# Side-chain replacements in a nanobody designed against a DUF6265 protein

The target was a DUF6265 domain-containing protein from Bacteroidota: MMKSRIPLAMLVWATACSAPTPPPRTDPAPELPAVADPLALHRGLLGDWVDRSSPRFTCFEHWSAQGDSMLNGFGYVLAKNDTVFVENLRIEAINGAVVYSARINSQNGGQWVPFTALPGGPDSLVYENPGHDFPQCITYVRDSTGGWEVTTTGNENGTERLERFHFVRL

The binder started as this 117-residue nanobody: QVQLVESGGGLVQAGGSLRLSCAASGITSKRYIMAWYRQDPGKQRALVARIYFGDNTKYDDSVKGRFTISRDNAKNTVHLQMNSLKPEDTAVYYCNADNLMADEEYWGQGTQVTVSS

Predicted structure:
Amino acid sequence: MMKSRIPLAMLVWATACSAPTPPPRTDPAPELPAVADPLALHRGLLGDWVDRSSPRFTCFEHWSAQGDSMLNGFGYVLAKNDTVFVENLRIEAINGAVVYSARINSQNGGQWVPFTALPGGPDSLVYENPGHDFPQCITYVRDSTGGWEVTTTGNENGTERLERFHFVRL
Amino acid sequence: QVQLVESGGGLVQAGGSLRLSCAASGITSKRYIMAWYRQDPGKQRALVARIYFGDNTKYDDSVKGRFTISRDNAKNTVHLQMNSLKPEDTAVYYCNADNLMADEEYWGQGTQVTVSS
């Protein structure tokens, strides 16, 4: 049972988010795949990533390919001598769009929550779901070292919320 | 303005029960790790029970099987059901809300629990 149904009302030009311009890269750019690969712009996420920039938590995110049509992800946060957050992720091509989906076991009835990829480049990945309660926007912006600055943002009951991660290669 | 308001504390005889409630305003409690801490005079606050983002829980060993933390998202509240109370459970109990990824942490003002023998 998804709680994030989009109403039939006409929503012209409103987007939930836009990505900041990434800084120039200092590591080799990932090689873009051939034209026929619908996930080409997203394959820079492949690999193992860690955020140790906070004294309060450590976050991991792992991405692997499943054939040519899907990327599988897994994220978790370590804090308080425990695993405090676990999330399953996937990116897949569906009907001409790229969809980033997230699933947290006990939330949203255990359902995958989809976010549609916005147009961009391999260094600025933006996924939105304007109908979701939080977040409505997930961004991955490549930093100058080849890591990712990740934000989740949205408006929840009139309050703007933001979560931020600073991933480097593991 | 964010507020966490505890209620349900008081005086109870050993073996009795209390239910603590933490009403949150200015935040949505499901976006936070919610917890109950206790404080004894002259000591640091100590974890009693915690409920994580996925609604999995953690308890101090001294309260396992007697206390249950729960979250009511519709009422934006967190509860601590305290059963089989002992005089050692006497303390001030604090509600805590923590979202480490947003760098936000909030505390309530505390509620006194006193368990008489």

The site spanned two stretches of target strand, Val77 to Phe85 and Glu156 to Phe165, along with loops carrying Arg56, Phe57, Ser106, Gln107, Asp133 and Phe134. All three of the binder's CDR loops reached it. Numbering is sequential along each chain and follows no antibody scheme. Every structure and outcome here was predicted by a model, and none was measured.

## 1. Tyr52 to Gly

The binder's Tyr52, in CDR2, hydrogen-bonded to target Asp82 and lay against both Asp82 and Val84. With Gly in its place, predicted binding went down.

Gly52 only grazed Val84. The binder's Arg50 picked up a salt bridge to Asp82, but that apparently could not make up for the surface the ring had covered.

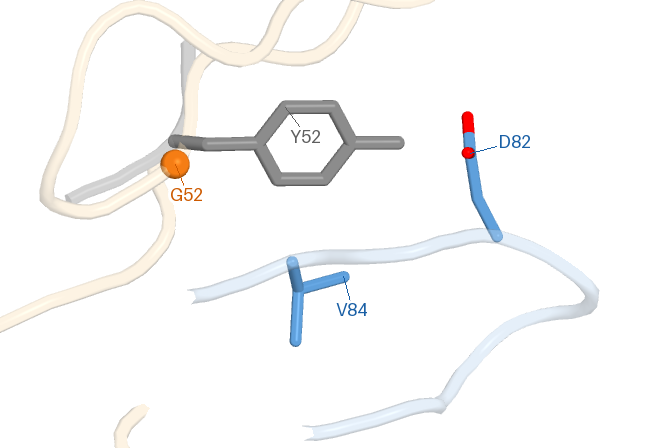
Binder Tyr52 to Gly beside target Asp82 and Val84, with the old side chain in gray, the new residue in orange and the target in blue. The close-ups each come from a single predicted structure, whose polar contacts are dashed; the text goes by what most predictions agree on, which may be fewer bonds.

## 2. Tyr32 to Arg and Leu100 to Phe

Tyr32, in the binder's CDR1, hydrogen-bonded to target Arg161, while Leu100, in CDR3, nestled among target Arg56, Phe57, Ala79 and Lys80. Together the replacements were predicted to strongly disfavor complex formation.

The variant could not be placed reliably on the target. Arg32 may have been repelled by Arg161, or Phe100 may have been too bulky, but the trial did not separate the two.

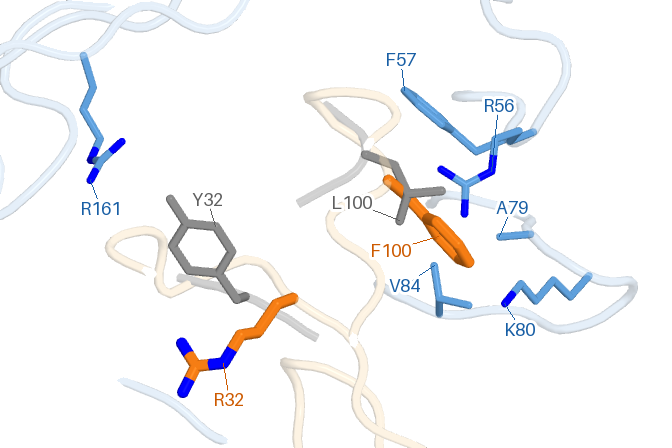
Binder Tyr32 to Arg and Leu100 to Phe, with target Arg56, Phe57, Ala79, Lys80, Val84 and Arg161.

## 3. Tyr52 to Met

Here Met replaced the binder tyrosine that covered target Asp82 and Val84 and hydrogen-bonded to Asp82. Afterward, predicted affinity was on a par with the running best, which remained the starting design.

Met52 rested on both residues without the hydrogen bond. Taken with the Gly result, this suggested that covering the patch mattered more than the hydroxyl did.

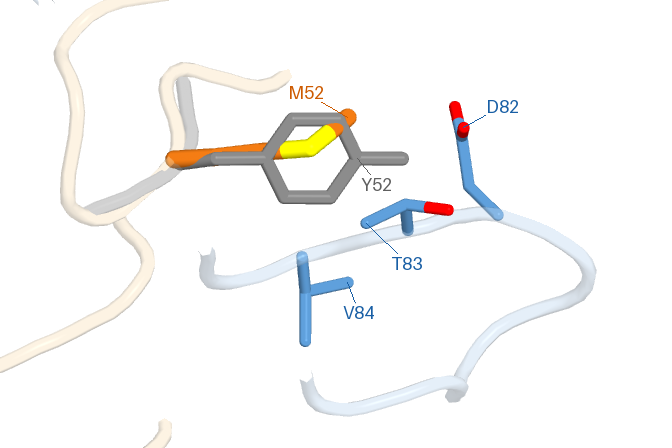
Binder Tyr52 to Met, with target Asp82, Thr83 and Val84.

## 4. Thr28 to Asp and Tyr52 to Trp

The binder's Thr28, in CDR1, sat against target Glu156, and Tyr52 lay over target Asp82 and Val84. In the double mutant, modelled binding was diminished.

Trp52 kept that coverage and hydrogen-bonded to the backbone of target Thr83, while Asp28 put a negative charge beside Glu156. Repulsion was a plausible cause, although a cost from the larger ring could not be excluded.

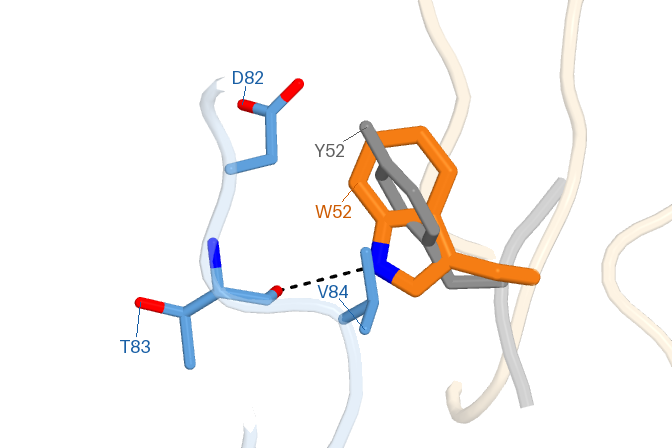
Binder Tyr52 to Trp, with target Asp82, Thr83 and Val84.

## 5. Asp103 to Tyr

Asp103, in the binder's CDR3, formed a salt bridge with target Arg56. The Tyr variant was predicted to bind the target far worse.

Tyr103 merely brushed target Ser54, and the nanobody settled differently, with its Ile33 and Arg50 leaving target Lys80. The charge pair had probably helped hold the binder in position.

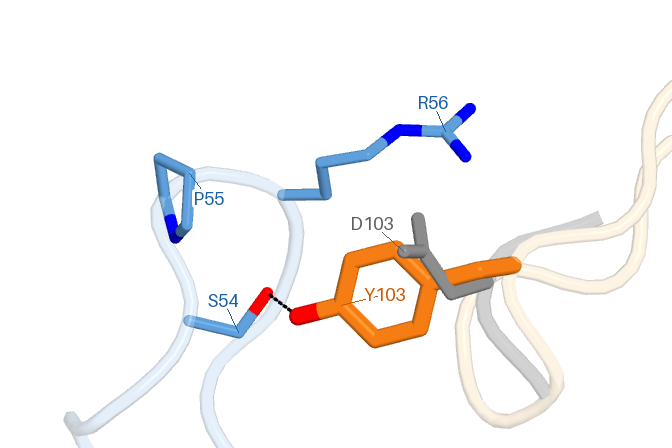
Binder Asp103 to Tyr, with target Ser54, Pro55 and Arg56.

## 6. Asp55 to Asn

The binder's Asp55, in CDR2, made only glancing contact with target Ser106. When Asn was put there, predicted binding stayed flat, and the replacement was not kept.

Asn55 sat more snugly against Ser106. The acid had no salt bridge to lose, which may be why a neutral group of the same shape served equally well.

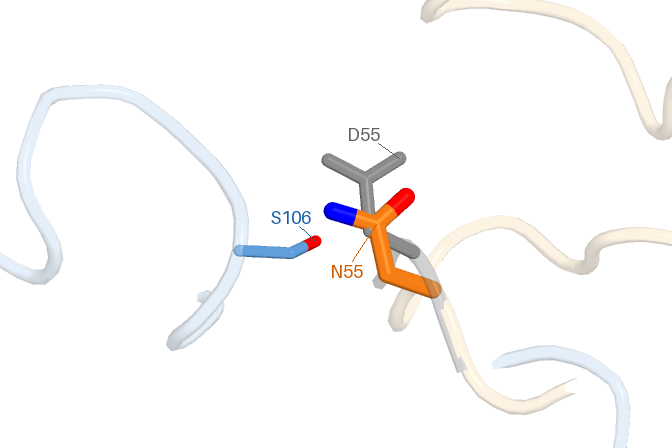
Binder Asp55 to Asn, with target Ser106.

## 7. Asn99 to Asp

Asn99, in the binder's CDR3, hydrogen-bonded to target Glu163. Replacing it with Asp was predicted to weigh heavily against complex formation.

No dependable binding geometry emerged. An amide can donate a hydrogen bond to glutamate, whereas a carboxylate cannot and is repelled, so the replacement probably turned an attraction into a conflict.

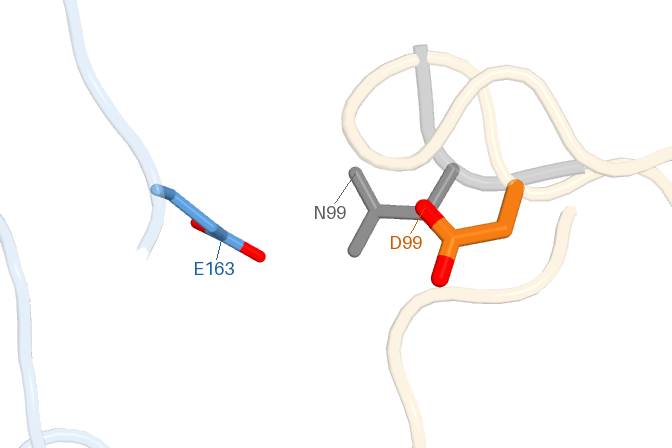
Binder Asn99 to Asp, with target Glu163.

## 8. Met101 to Ile

The binder's Met101, in CDR3, reached target Phe57, Val77, Glu163 and Phe165. After replacement with Ile, the binder showed a predicted gain in affinity and became the running best.

Ile101 kept Phe57, Glu163 and Phe165 but lost Val77, so the contacts alone did not explain the gain. A branched, less flexible side chain may have paid less to become ordered against the aromatic rings.

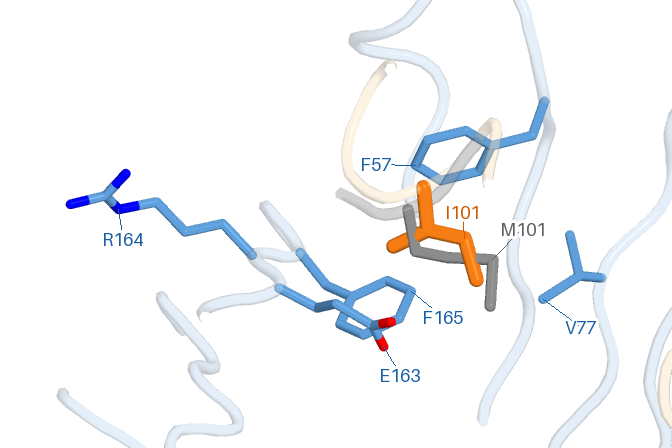
Binder Met101 to Ile, with target Phe57, Val77, Glu163, Arg164 and Phe165.

## 9. Arg50 to Leu and Asn99 to Ser

In the design now carrying Ile101, CDR2's Arg50 leaned on target Lys80 despite their shared positive charge, and Asn99 bonded to target Glu163. Predicted binding of the double mutant was greatly diminished.

Leu50 made no lasting contact with the target, Ser99 only skimmed target Arg161, and the binder's Leu100 came off Lys80. Any relief of repulsion was apparently outweighed by lost contacts, though neither replacement could be singled out.

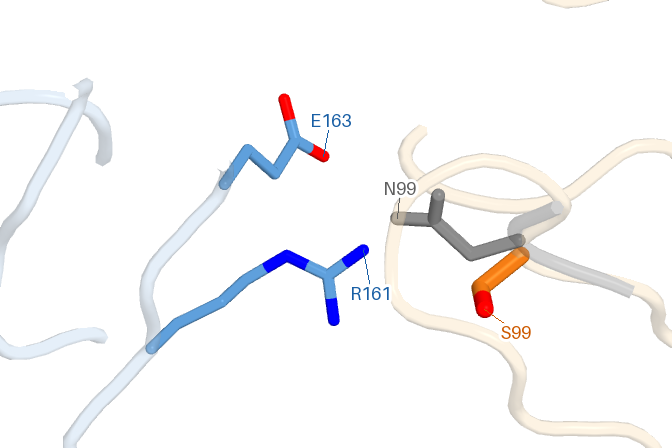
Binder Asn99 to Ser, with target Arg161 and Glu163.

## 10. Asn99 to Gly

This trial removed the binder side chain that hydrogen-bonded to target Glu163. The Gly variant bound far worse in the prediction.

Gly99 hardly met the target, just grazing Arg161. Elsewhere, the binder's Thr28 left target Glu156, and its Ile33 and Arg50 left target Lys80. With no new charge to blame, the result suggested that the amide itself helped seat the binder, although glycine may also have loosened the loop.

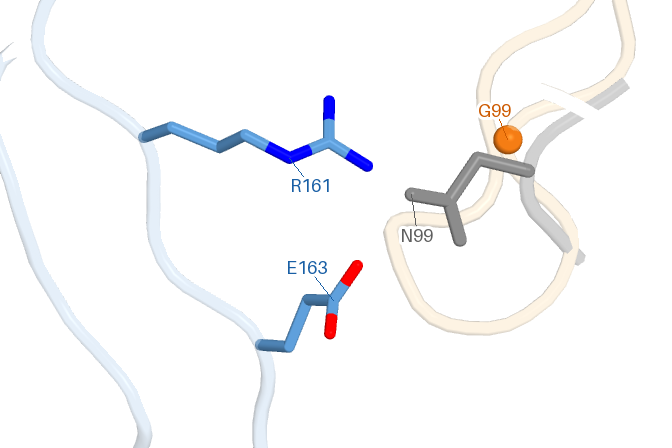
Binder Asn99 to Gly, with target Arg161 and Glu163.

## 11. Phe53 to Ile

The binder's Phe53, in CDR2, lay on target Val84 and Phe85, and its backbone hydrogen-bonded to target Gln107. With Ile there, predicted binding went up, and the replacement joined Ile101 in the running best.

Ile53 still covered Val84 and Phe85, while its backbone now bonded to target Ser106. Both it and the binder's Gly54 made main-chain hydrogen bonds with the Val84 backbone, and the binder's Asn56 bonded to the backbone of target Thr83. The smaller, β-branched residue probably let CDR2 pair with the target strand.

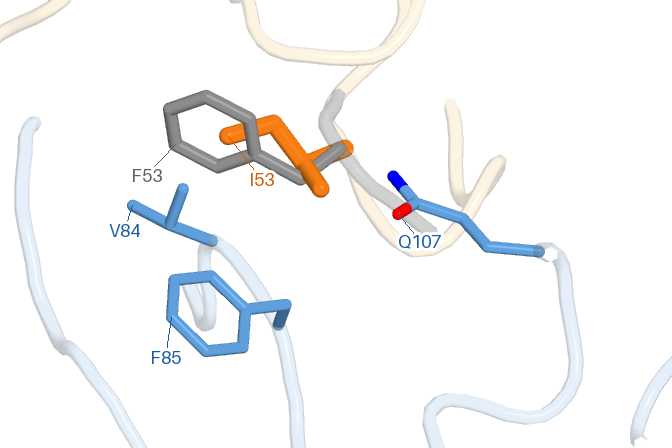
Binder Phe53 to Ile, with target Val84, Phe85 and Gln107.

## 12. Tyr52 to Val and Asn99 to Glu

The binder's Tyr52 still engaged target Asp82 and Val84, and Asn99 still bonded to target Glu163. The paired replacements strongly disfavored the modelled complex.

Val52 reached only Val84, Glu99 made passing contact with target Arg56 and Arg161, and the binder moved on the site, rearranging its CDR1 contacts. The earlier single replacements made the loss of Asn99 a likely cause, but the shorter Val52 may have contributed.

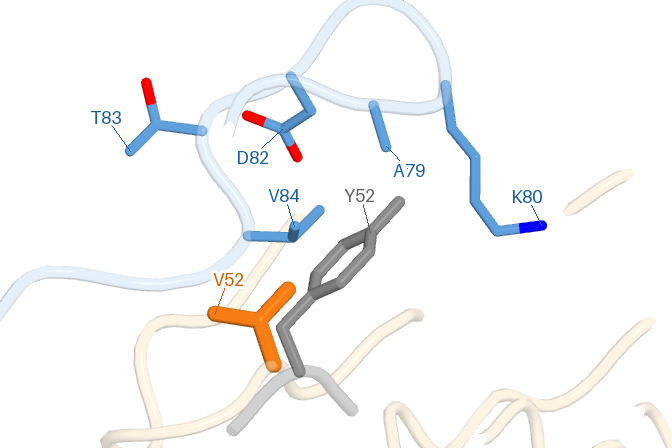
Binder Tyr52 to Val, with target Ala79, Lys80, Asp82, Thr83 and Val84.

## 13. Ala102 to Ser

Ala102, in the binder's CDR3, sat at the fringe of target Leu162 and Glu163. After replacement with Ser, predicted affinity matched the running best, and Ala was retained.

Ser102 was just as peripheral, and its hydroxyl found no target partner. Contacts changed elsewhere, including loss of the salt bridge from binder Arg31 to target Asp133, with no evident net effect.

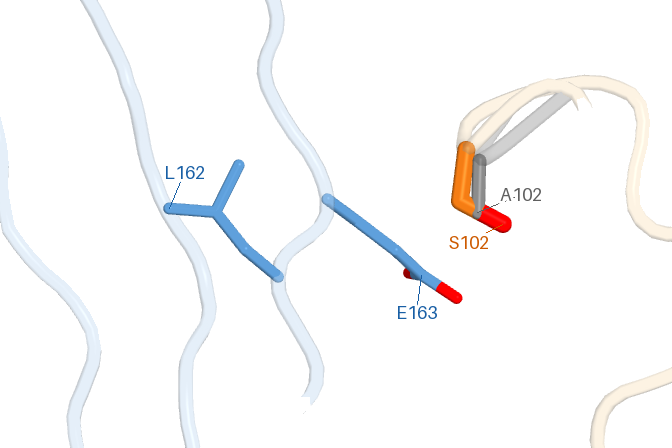
Binder Ala102 to Ser, with target Leu162 and Glu163.

## 14. Leu100 to Tyr

In the running best, Leu100 fitted against target Arg56, Phe57 and Lys80. In the Tyr mutant, computed binding was diminished.

Tyr100 touched Arg56 and target Ala79 but lost Phe57 and Lys80. The binder's Asp98 also lost its salt bridge to Lys80. The long, flat side chain seemed to fit this space poorly and to disturb the neighboring charge pair.

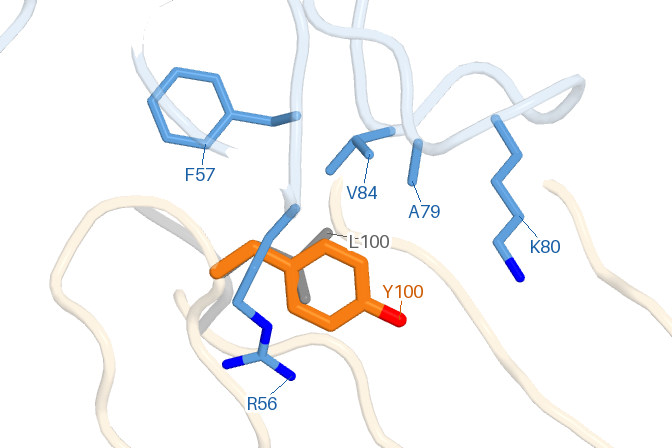
Binder Leu100 to Tyr, with target Arg56, Phe57, Ala79, Lys80 and Val84.

## 15. Ser29 to Phe and Leu100 to Ile

The binder's Ser29, in CDR1, had no persistent target contact, whereas Leu100 met target Arg56, Phe57 and Lys80. The variant was predicted to bind the target better and became the running best.

Ile100 kept those partners and added target Ala79. Phe29 stayed clear of the target, but its neighbors Thr28 and Lys30 gained contacts with target Phe134, while the binder's Arg31 gave up salt bridges to target Asp133 and Glu156. Phe29 may have reshaped CDR1, or Ile100 may have fitted better, and neither was tested alone.

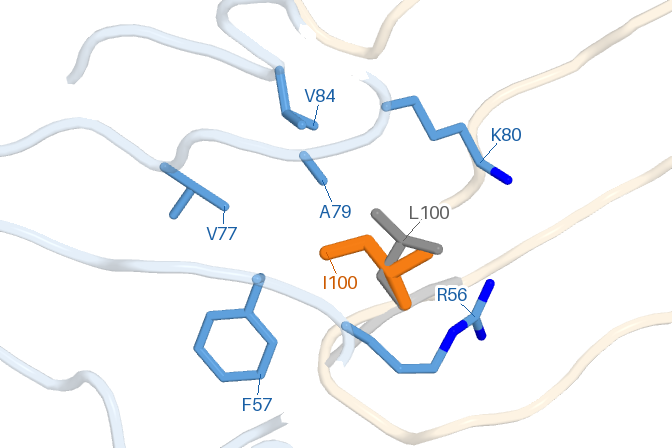
Binder Leu100 to Ile, with target Arg56, Phe57, Val77, Ala79, Lys80 and Val84.

## 16. Asp98 to Tyr

Asp98, in the binder's CDR3, formed salt bridges with target Arg56 and Lys80 and rested against the lysine. With Tyr substituted, predicted binding went down sharply.

The model found no trustworthy arrangement for the complex. A bulky neutral ring could not supply the countercharge for those basic residues, and may have crowded them too.

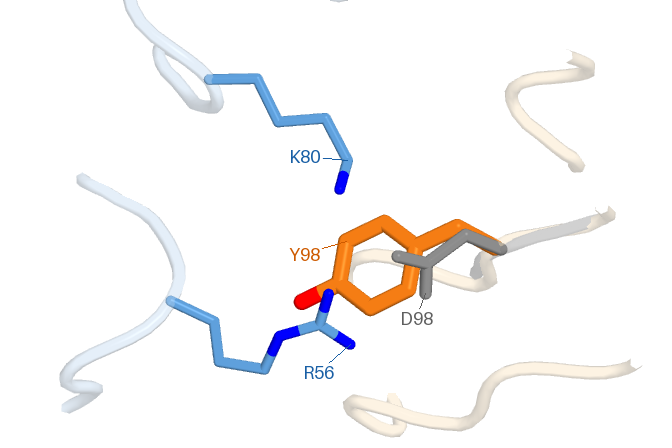
Binder Asp98 to Tyr, laid onto the earlier design's pose, with target Arg56 and Lys80.

## What this target wants from a binder

The best design came from trial 15 and carried Ser29 to Phe, Phe53 to Ile, Leu100 to Ile and Met101 to Ile. It was predicted to bind far better than the start, through a confidently modelled interface.

Its sequence was: QVQLVESGGGLVQAGGSLRLSCAASGITFKRYIMAWYRQDPGKQRALVARIYIGDNTKYDDSVKGRFTISRDNAKNTVHLQMNSLKPEDTAVYYCNADNIIADEEYWGQGTQVTVSS

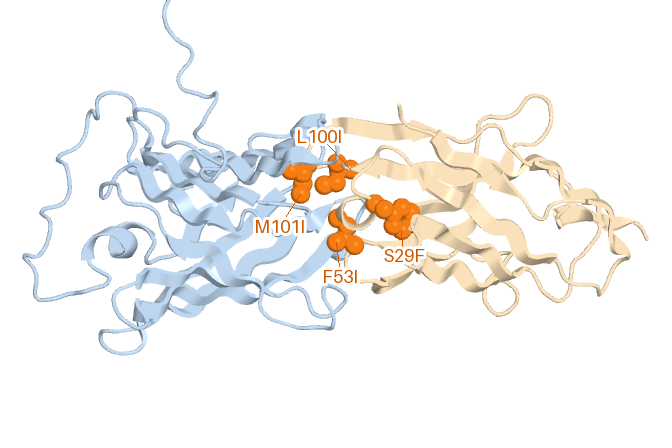
The final complex, with the target in pale blue, the binder in pale orange and the side chains that differ from the start as orange spheres.

The predictions favored a CDR3 with precise polar anchors around a hydrophobic tip. The binder's Asp98 paired with target Arg56 and Lys80, Asp103 with Arg56, and Asn99 with target Glu163. Between them, compact aliphatic side chains did well, with Ile100 beside target Phe57 and Ala79, and Ile101 against target Phe57, Phe85 and Phe165.

In CDR2, the predictions favored Ile53, with the backbone paired to target Val84, and a side chain at 52 long enough to cover target Asp82 and Val84, such as Tyr or Met. CDR1 gripped the target loop around Asp133 and Phe134, largely through Lys30, although the contribution of Phe29 remained unresolved. Binder positions 55 and 102 tolerated conservative replacements.

The predictions argued against replacing the binder's Asp98, Asn99 or Asp103, stripping the side chain from position 52, or putting an aromatic ring at 100. More tentatively, since these were tried only in pairs, they also disfavored an acid beside target Glu156 or a base beside target Arg161.